# Editing a minibinder against a C40 family peptidase

The target was a C40 family peptidase from Comamonadaceae.

Target sequence: MTQAEQIVASARKAIGTKWVHQGRSEDGLDCAGLVIKIGNELGLLDWDIKDYERKASMSAMLDICREHLTEIPRVALQPGDLVVLRFKDTNHIGIIGDYPHGGLSIIHAQATAPRRVGENRFCDDWMKLIGCRLAGCFRFPERVR

Starting binder sequence: NEFREMVKDLDPYQLELLLQALERIVLGDPEEYEMAAEFLKNFPELAKKNPSVRKAYSVFNEVIRKFSKEEIEKGIDEIRQ

All structures and outcomes here were predicted rather than measured, and real binding may differ.

1. The edit L46E put a carboxylate in binder helix 3, where the leucine had rested against target D125 and L129. Relative to the starting sequence, the predicted binding outcome was a loss, so the start remained the working design. The variant could not be placed reliably on the target. A negative charge probably sat poorly between an aspartate and a hydrophobic side chain.

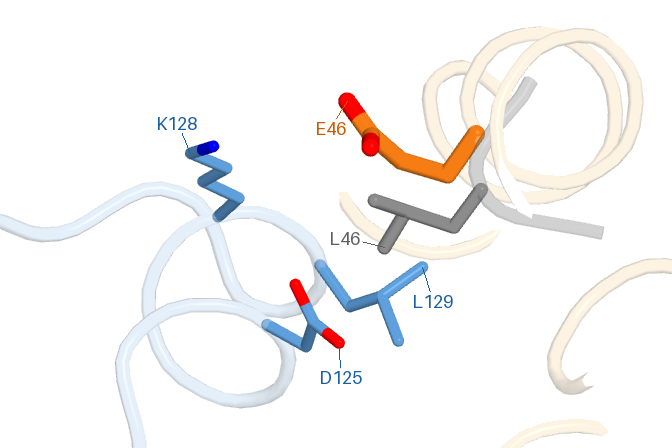
Binder edit L46E, with the old side chain in gray, the new one in orange, and target D125, K128 and L129 in blue. These views use one predicted model apiece and draw its polar contacts as dashes; some don't hold up in repeat predictions, and the text doesn't count them.

2. This variant paired E16R with L46M. Binder E16, in helix 2, had grazed target E119 and N120, while L46 lay against target D125 and L129. Modelled engagement of the target declined, and neither edit was kept. No dependable binding arrangement emerged, and either the charge reversal or the more flexible methionine could have been responsible.

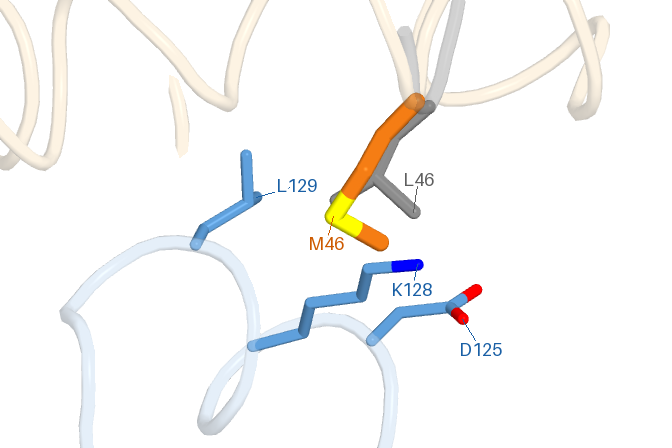
The L46M edit with target D125, K128 and L129.

3. R24V removed a helix 2 arginine that had hydrogen-bonded to target Q110. The expected effect on binding was neutral, and the working design stood. The valine only brushed target A113, and binder Q20 also lost its bond to Q110, while binder M35 gained contact with target F87. The bonds to Q110 were perhaps worth little, or the new packing offset their loss.

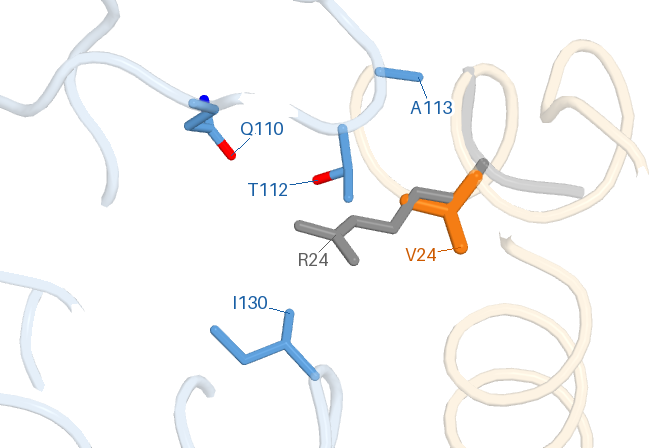
R24V with target Q110, T112, A113 and I130.

4. F43Y added a hydroxyl to a helix 3 ring that leaned on target L129. As far as predicted binding went, the edit made little difference and was not adopted. The tyrosine still met L129, although binder Q20 lost its hydrogen bond to target Q110. The ring seemed to do the same job with or without the hydroxyl.

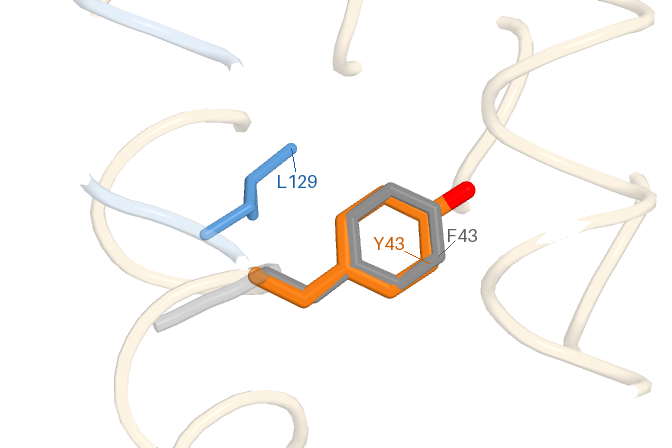
F43Y beside target L129.

5. F43L exchanged that same ring against target L129 for a smaller, branched side chain. Taken on its own, the edit appeared to disfavor modelled binding, and the phenylalanine stayed. The complex was too uncertain for its contacts to be read. Since tyrosine had been tolerated, the position probably needed the reach or flat face of an aromatic ring, whether to cover L129 or to support the binder's fold.

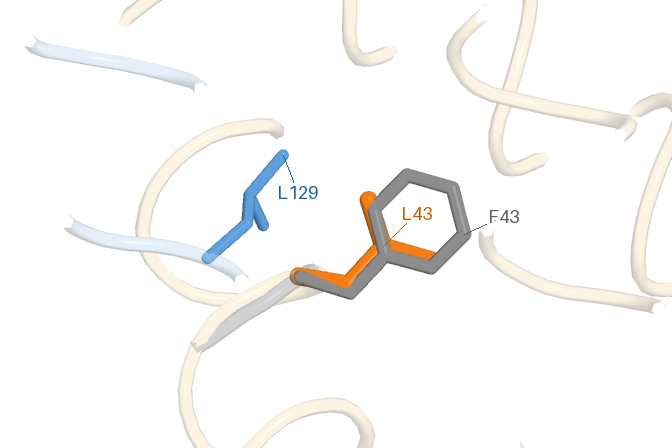
F43L beside target L129.

6. F39L made the same substitution one turn earlier in helix 3, where the phenylalanine also touched target L129. It boosted predicted binding greatly, and this variant became the working design. The leucine kept the L129 contact, binder Y13 gained a hydrogen bond to target D125, and binder Q20 settled against target I130. Binder E34 also came near the like-charged target D89, a possible small cost. The smaller side chain may have let the helices seat more snugly while keeping L129 covered.

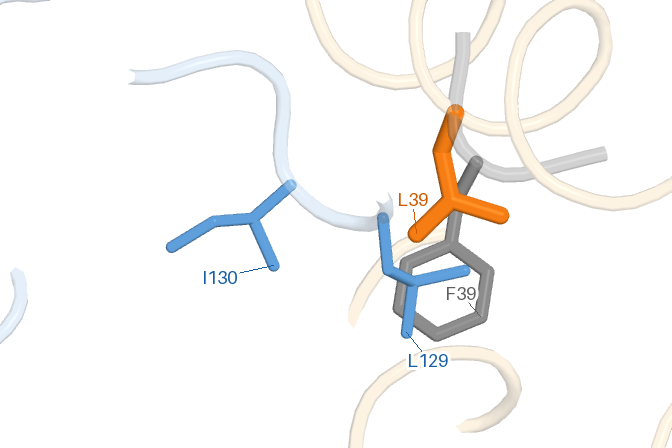
F39L with target L129 and I130.

7. M35F replaced a helix 3 methionine that lay against target F87 and T112. Compared with the working design, the computed binding outcome was a gain, and the edit was carried forward. The phenylalanine had the same partners, and binder R24 now hydrogen-bonded to the backbone of target I130. A rigid ring plausibly filled the space beside the aromatic F87 better than a flexible chain did.

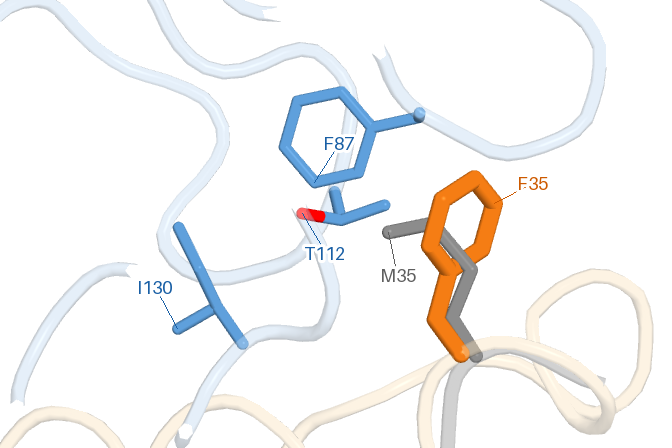
M35F with target F87, T112 and I130.

8. G28D placed an acidic side chain at a binder loop glycine that had only skimmed target A113. The result for predicted engagement was a large loss, and the glycine was retained. The aspartate found no lasting partner. Binder L27 reached A113, but binder L17, Q20 and D77 lost their contacts with target W126, L129 and R116, respectively. The loop may have relied on a backbone conformation that glycine adopts more easily.

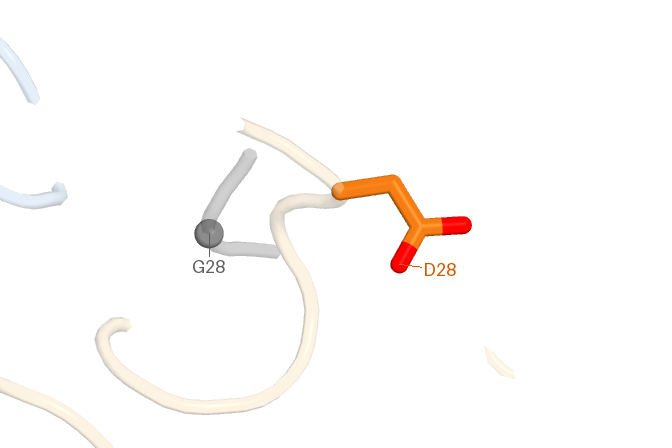
G28D, with the old binder laid onto the new pose and no target residue near enough to be drawn.

9. E32L changed a binder loop glutamate that touched target T112, hydrogen-bonded to the backbone of A113 and formed a salt bridge with R115. The effect on modelled binding was strongly detrimental, so the edit was dropped. Leucine preserved only the T112 contact. Binder E16 also came away from target R121, and binder Q20 lost its bond to target W126 and its packing with L129. The carboxylate probably anchored this loop in a way a hydrocarbon could not.

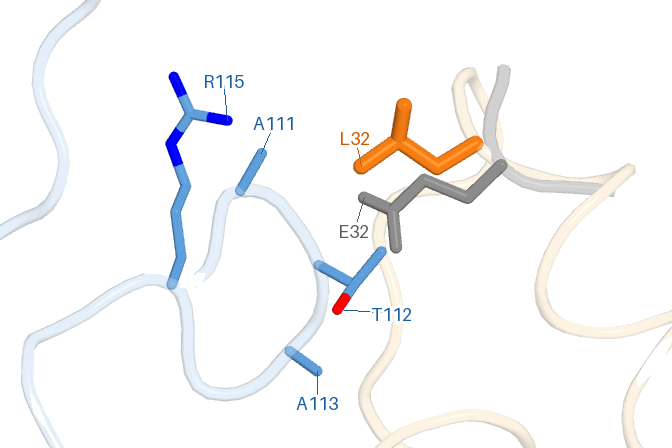
E32L with target A111, T112, A113 and R115.

10. L46Y introduced a phenol ring where the binder's leucine sat among target D125, K128 and L129. For predicted binding, the edit was very damaging, and the working design was unchanged. No trustworthy placement on the target was found. Tyrosine was perhaps too bulky for a site that leucine fitted closely.

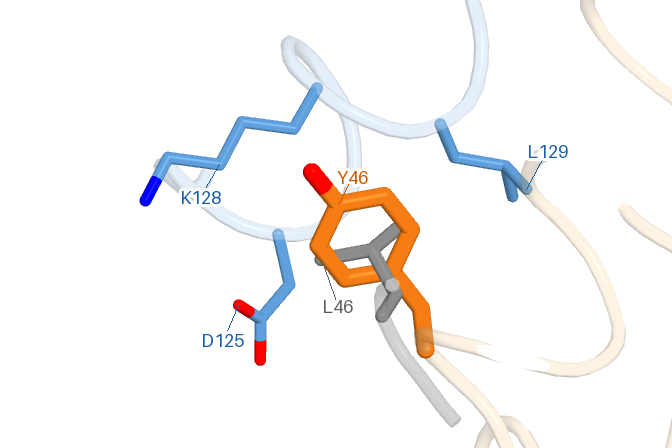
L46Y with target D125, K128 and L129.

11. Q20Y replaced a helix 2 glutamine that hydrogen-bonded to target N120 and W126 and lay against L129 and I130. By itself, the edit appeared to disfavor computed binding heavily, and it was not kept. The tyrosine touched W126 and I130 but made neither hydrogen bond. Binder F35 and L39 gained contact with I130, while binder R24 lost its bond to that residue's backbone. Extra hydrophobic packing apparently could not stand in for an amide that both donates and accepts hydrogen bonds.

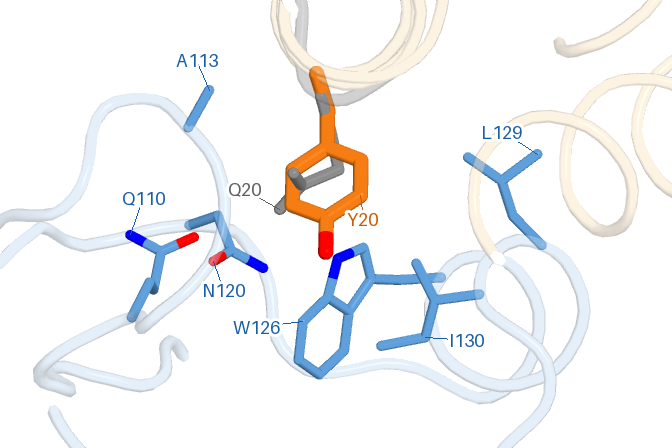
Q20Y with target Q110, A113, N120, W126, L129 and I130.

12. E23I put a branched hydrophobic residue in helix 2, where the glutamate had rested on target P114. It severely compromised predicted binding and was set aside. The isoleucine touched both A113 and P114 of the target, but binder L17 lost contact with target W126 and L129, and binder Q20 lost its bond to target N120. Accommodating the isoleucine may have nudged the helix away from its other partners.

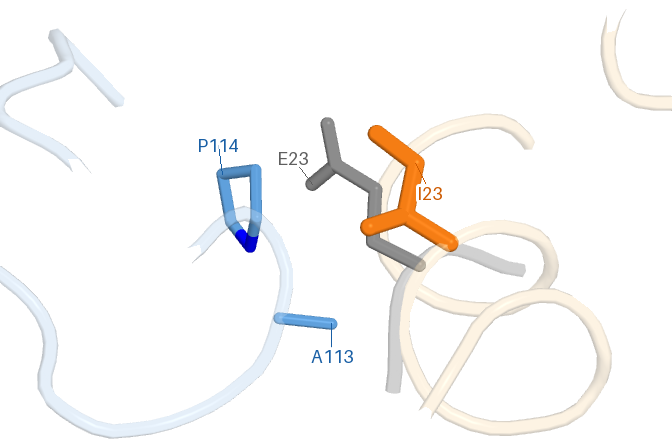
E23I with target A113 and P114.

13. F35L and L46F came together in helix 3, where binder F35 had met target F87 and T112, and binder L46 had met target D125, K128 and L129. Against the working design, the expected binding outcome was a large loss, and both edits were discarded. The binder shifted on the target. Its L35 had no stable partner, its F46 lay against target D125, W126 and L129, and its Y13 moved from target R121 and D125 toward R12, Y99 and P100. Removing one ring or adding the other could have caused the shift, and this variant did not separate the two.

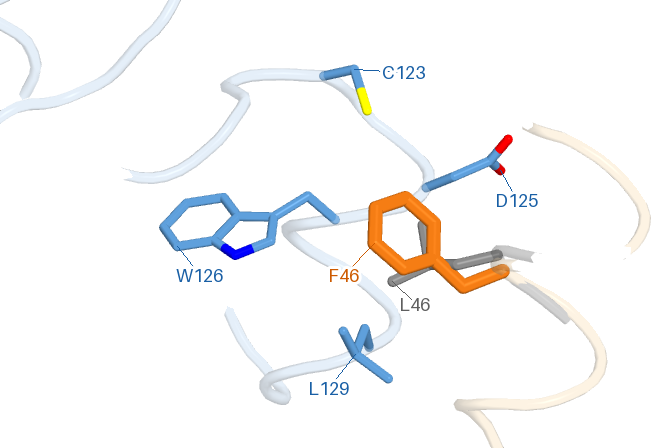
L46F with target C123, D125, W126 and L129, the old binder laid onto the new pose.

14. D29P substituted proline for a binder loop aspartate that formed a salt bridge with target R115. Modelled engagement fell sharply, and the aspartate stayed. Proline made no persistent contact, binder E16 lost its packing with target R121, and binder L17 left target W126 and L129. The missing charge pair was a likely cause, though proline's restricted backbone may also have distorted the loop.

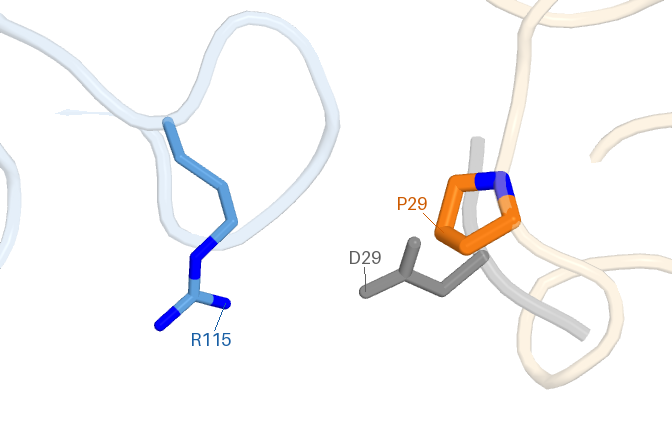
D29P beside target R115.

15. This variant combined Y13W in helix 2 with V53I in helix 4. The tyrosine had lain against target R121 and D125, hydrogen-bonding to the latter, while the valine had scarcely reached D125. The predicted effect on binding was favorable, and both edits entered the working design. The tryptophan spread across target R121, C123 and W126, and the isoleucine made fuller contact with D125. Binder E16 gained hydrogen bonds to target Y99 and the R121 backbone, and binder E45 formed a salt bridge with target K128. The larger side chains and new polar contacts probably outweighed the contacts lost by binder L17 and N50, but neither edit could be credited alone.

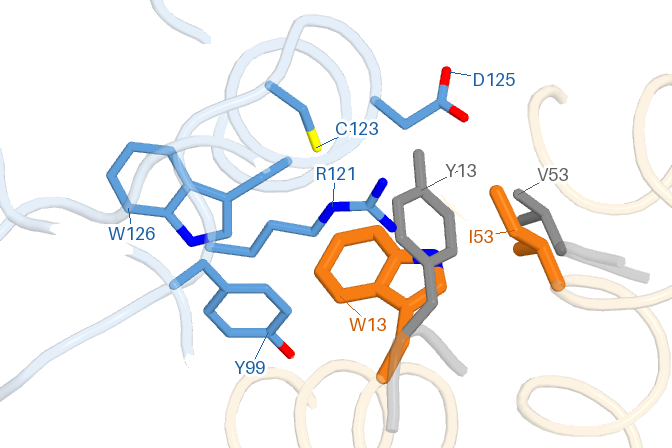
Y13W and V53I with target Y99, R121, C123, D125 and W126.

16. E23T shortened the helix 2 side chain that rested on target P114. In terms of computed binding, the edit was neutral, and the glutamate was retained. Threonine touched target A113 and P114, just as isoleucine had, so those contacts did not explain the different outcomes. Its smaller, more polar side chain may have been easier to accommodate, although the working design had also changed in between.

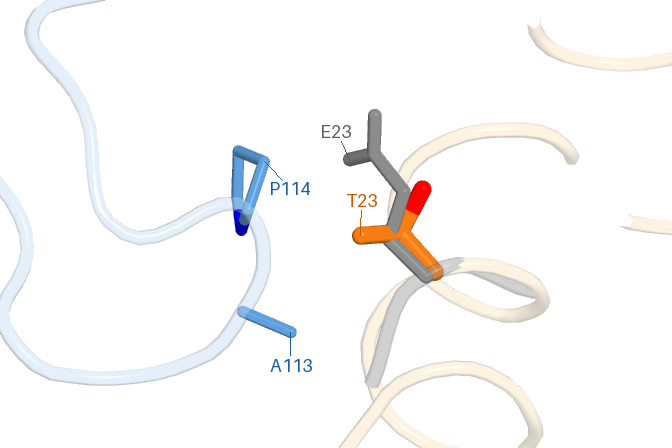
E23T with target A113 and P114.

17. L18A trimmed a helix 2 leucine that had no consistent contact with the target. In isolation, the edit appeared to leave predicted binding about the same, and it was not carried forward. The alanine likewise stayed out of the interface, and binder Q20 lost its contact with target I130. The position probably contributed little to recognition.

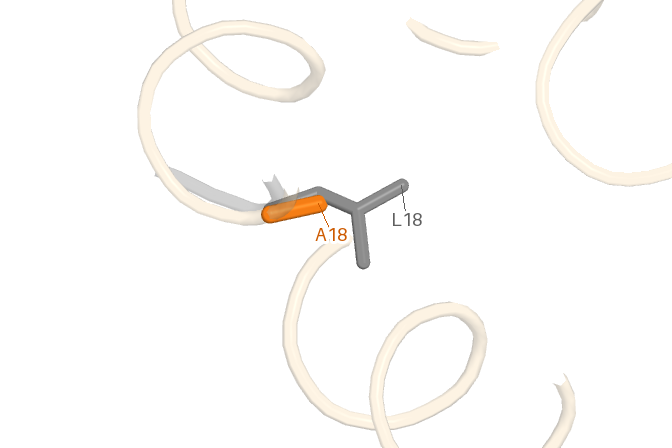
L18A, with no target residue near enough to be drawn.

18. E32I replaced the binder loop glutamate that engaged target T112, the A113 backbone and R115. It greatly weakened modelled binding and was not adopted. Like leucine, isoleucine held only T112. Farther away, binder W13 lost contact with target C123 and W126, and binder E16 lost its packing with target R121. The similar results from both hydrophobic replacements suggested that the glutamate's polar contacts helped position the whole binder.

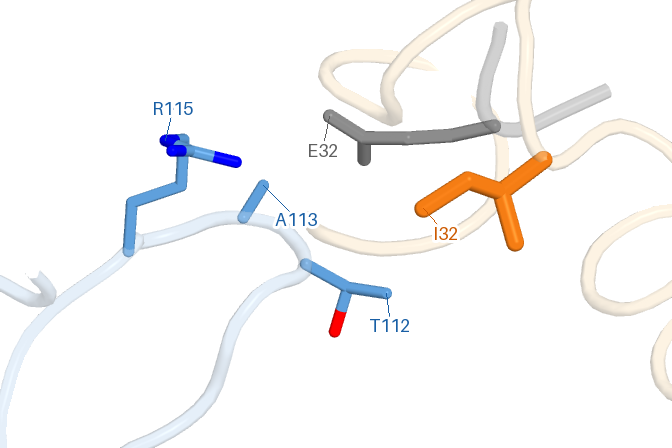
E32I with target T112, A113 and R115.

The best design overall was variant 15, carrying Y13W, M35F, F39L and V53I. Its predicted binding was far better than that of the start, and its interface was modelled with confidence.

Final binder sequence: NEFREMVKDLDPWQLELLLQALERIVLGDPEEYEFAAELLKNFPELAKKNPSIRKAYSVFNEVIRKFSKEEIEKGIDEIRQ

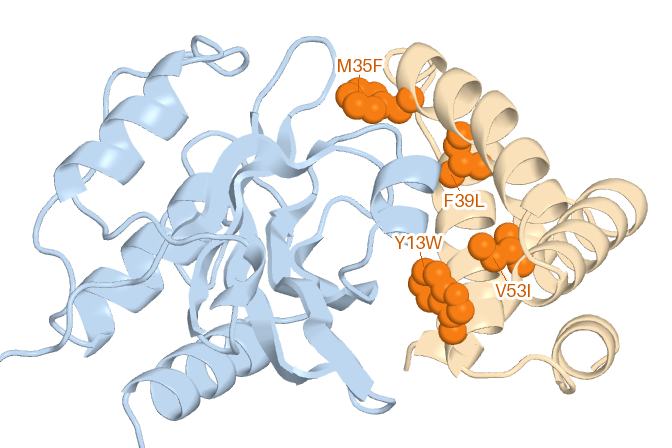
The whole final complex, with the target in pale blue, the binder in pale orange, and the side chains that differ from the start as orange spheres.

The predictions favored a binder that covered target L129 with closely fitted hydrophobic side chains: leucine at binder position 39, an aromatic ring at 43 and leucine at 46. Shape seemed to matter, since exchanging phenylalanine for leucine helped greatly at 39 and hurt at 43. Phenylalanine was preferred to methionine at binder position 35, against target F87 and T112. Binder W13 and I53 were favored as a pair, facing the target surface from R121 to W126.

Alongside that packing, the predictions favored specific polar partners: binder D29 and E32 as acids facing target R115, and binder Q20 as an amide bonded to target N120 and W126. Binder positions 18 and 24 tolerated the smaller residues tried, and 23 accepted threonine, though isoleucine fared badly in an earlier design. The other changes to avoid, by these predictions, were removing either loop acid, replacing the loop glycine at 28 with aspartate, putting tyrosine at 20 or 46, and placing a negative charge at 46 beside target D125.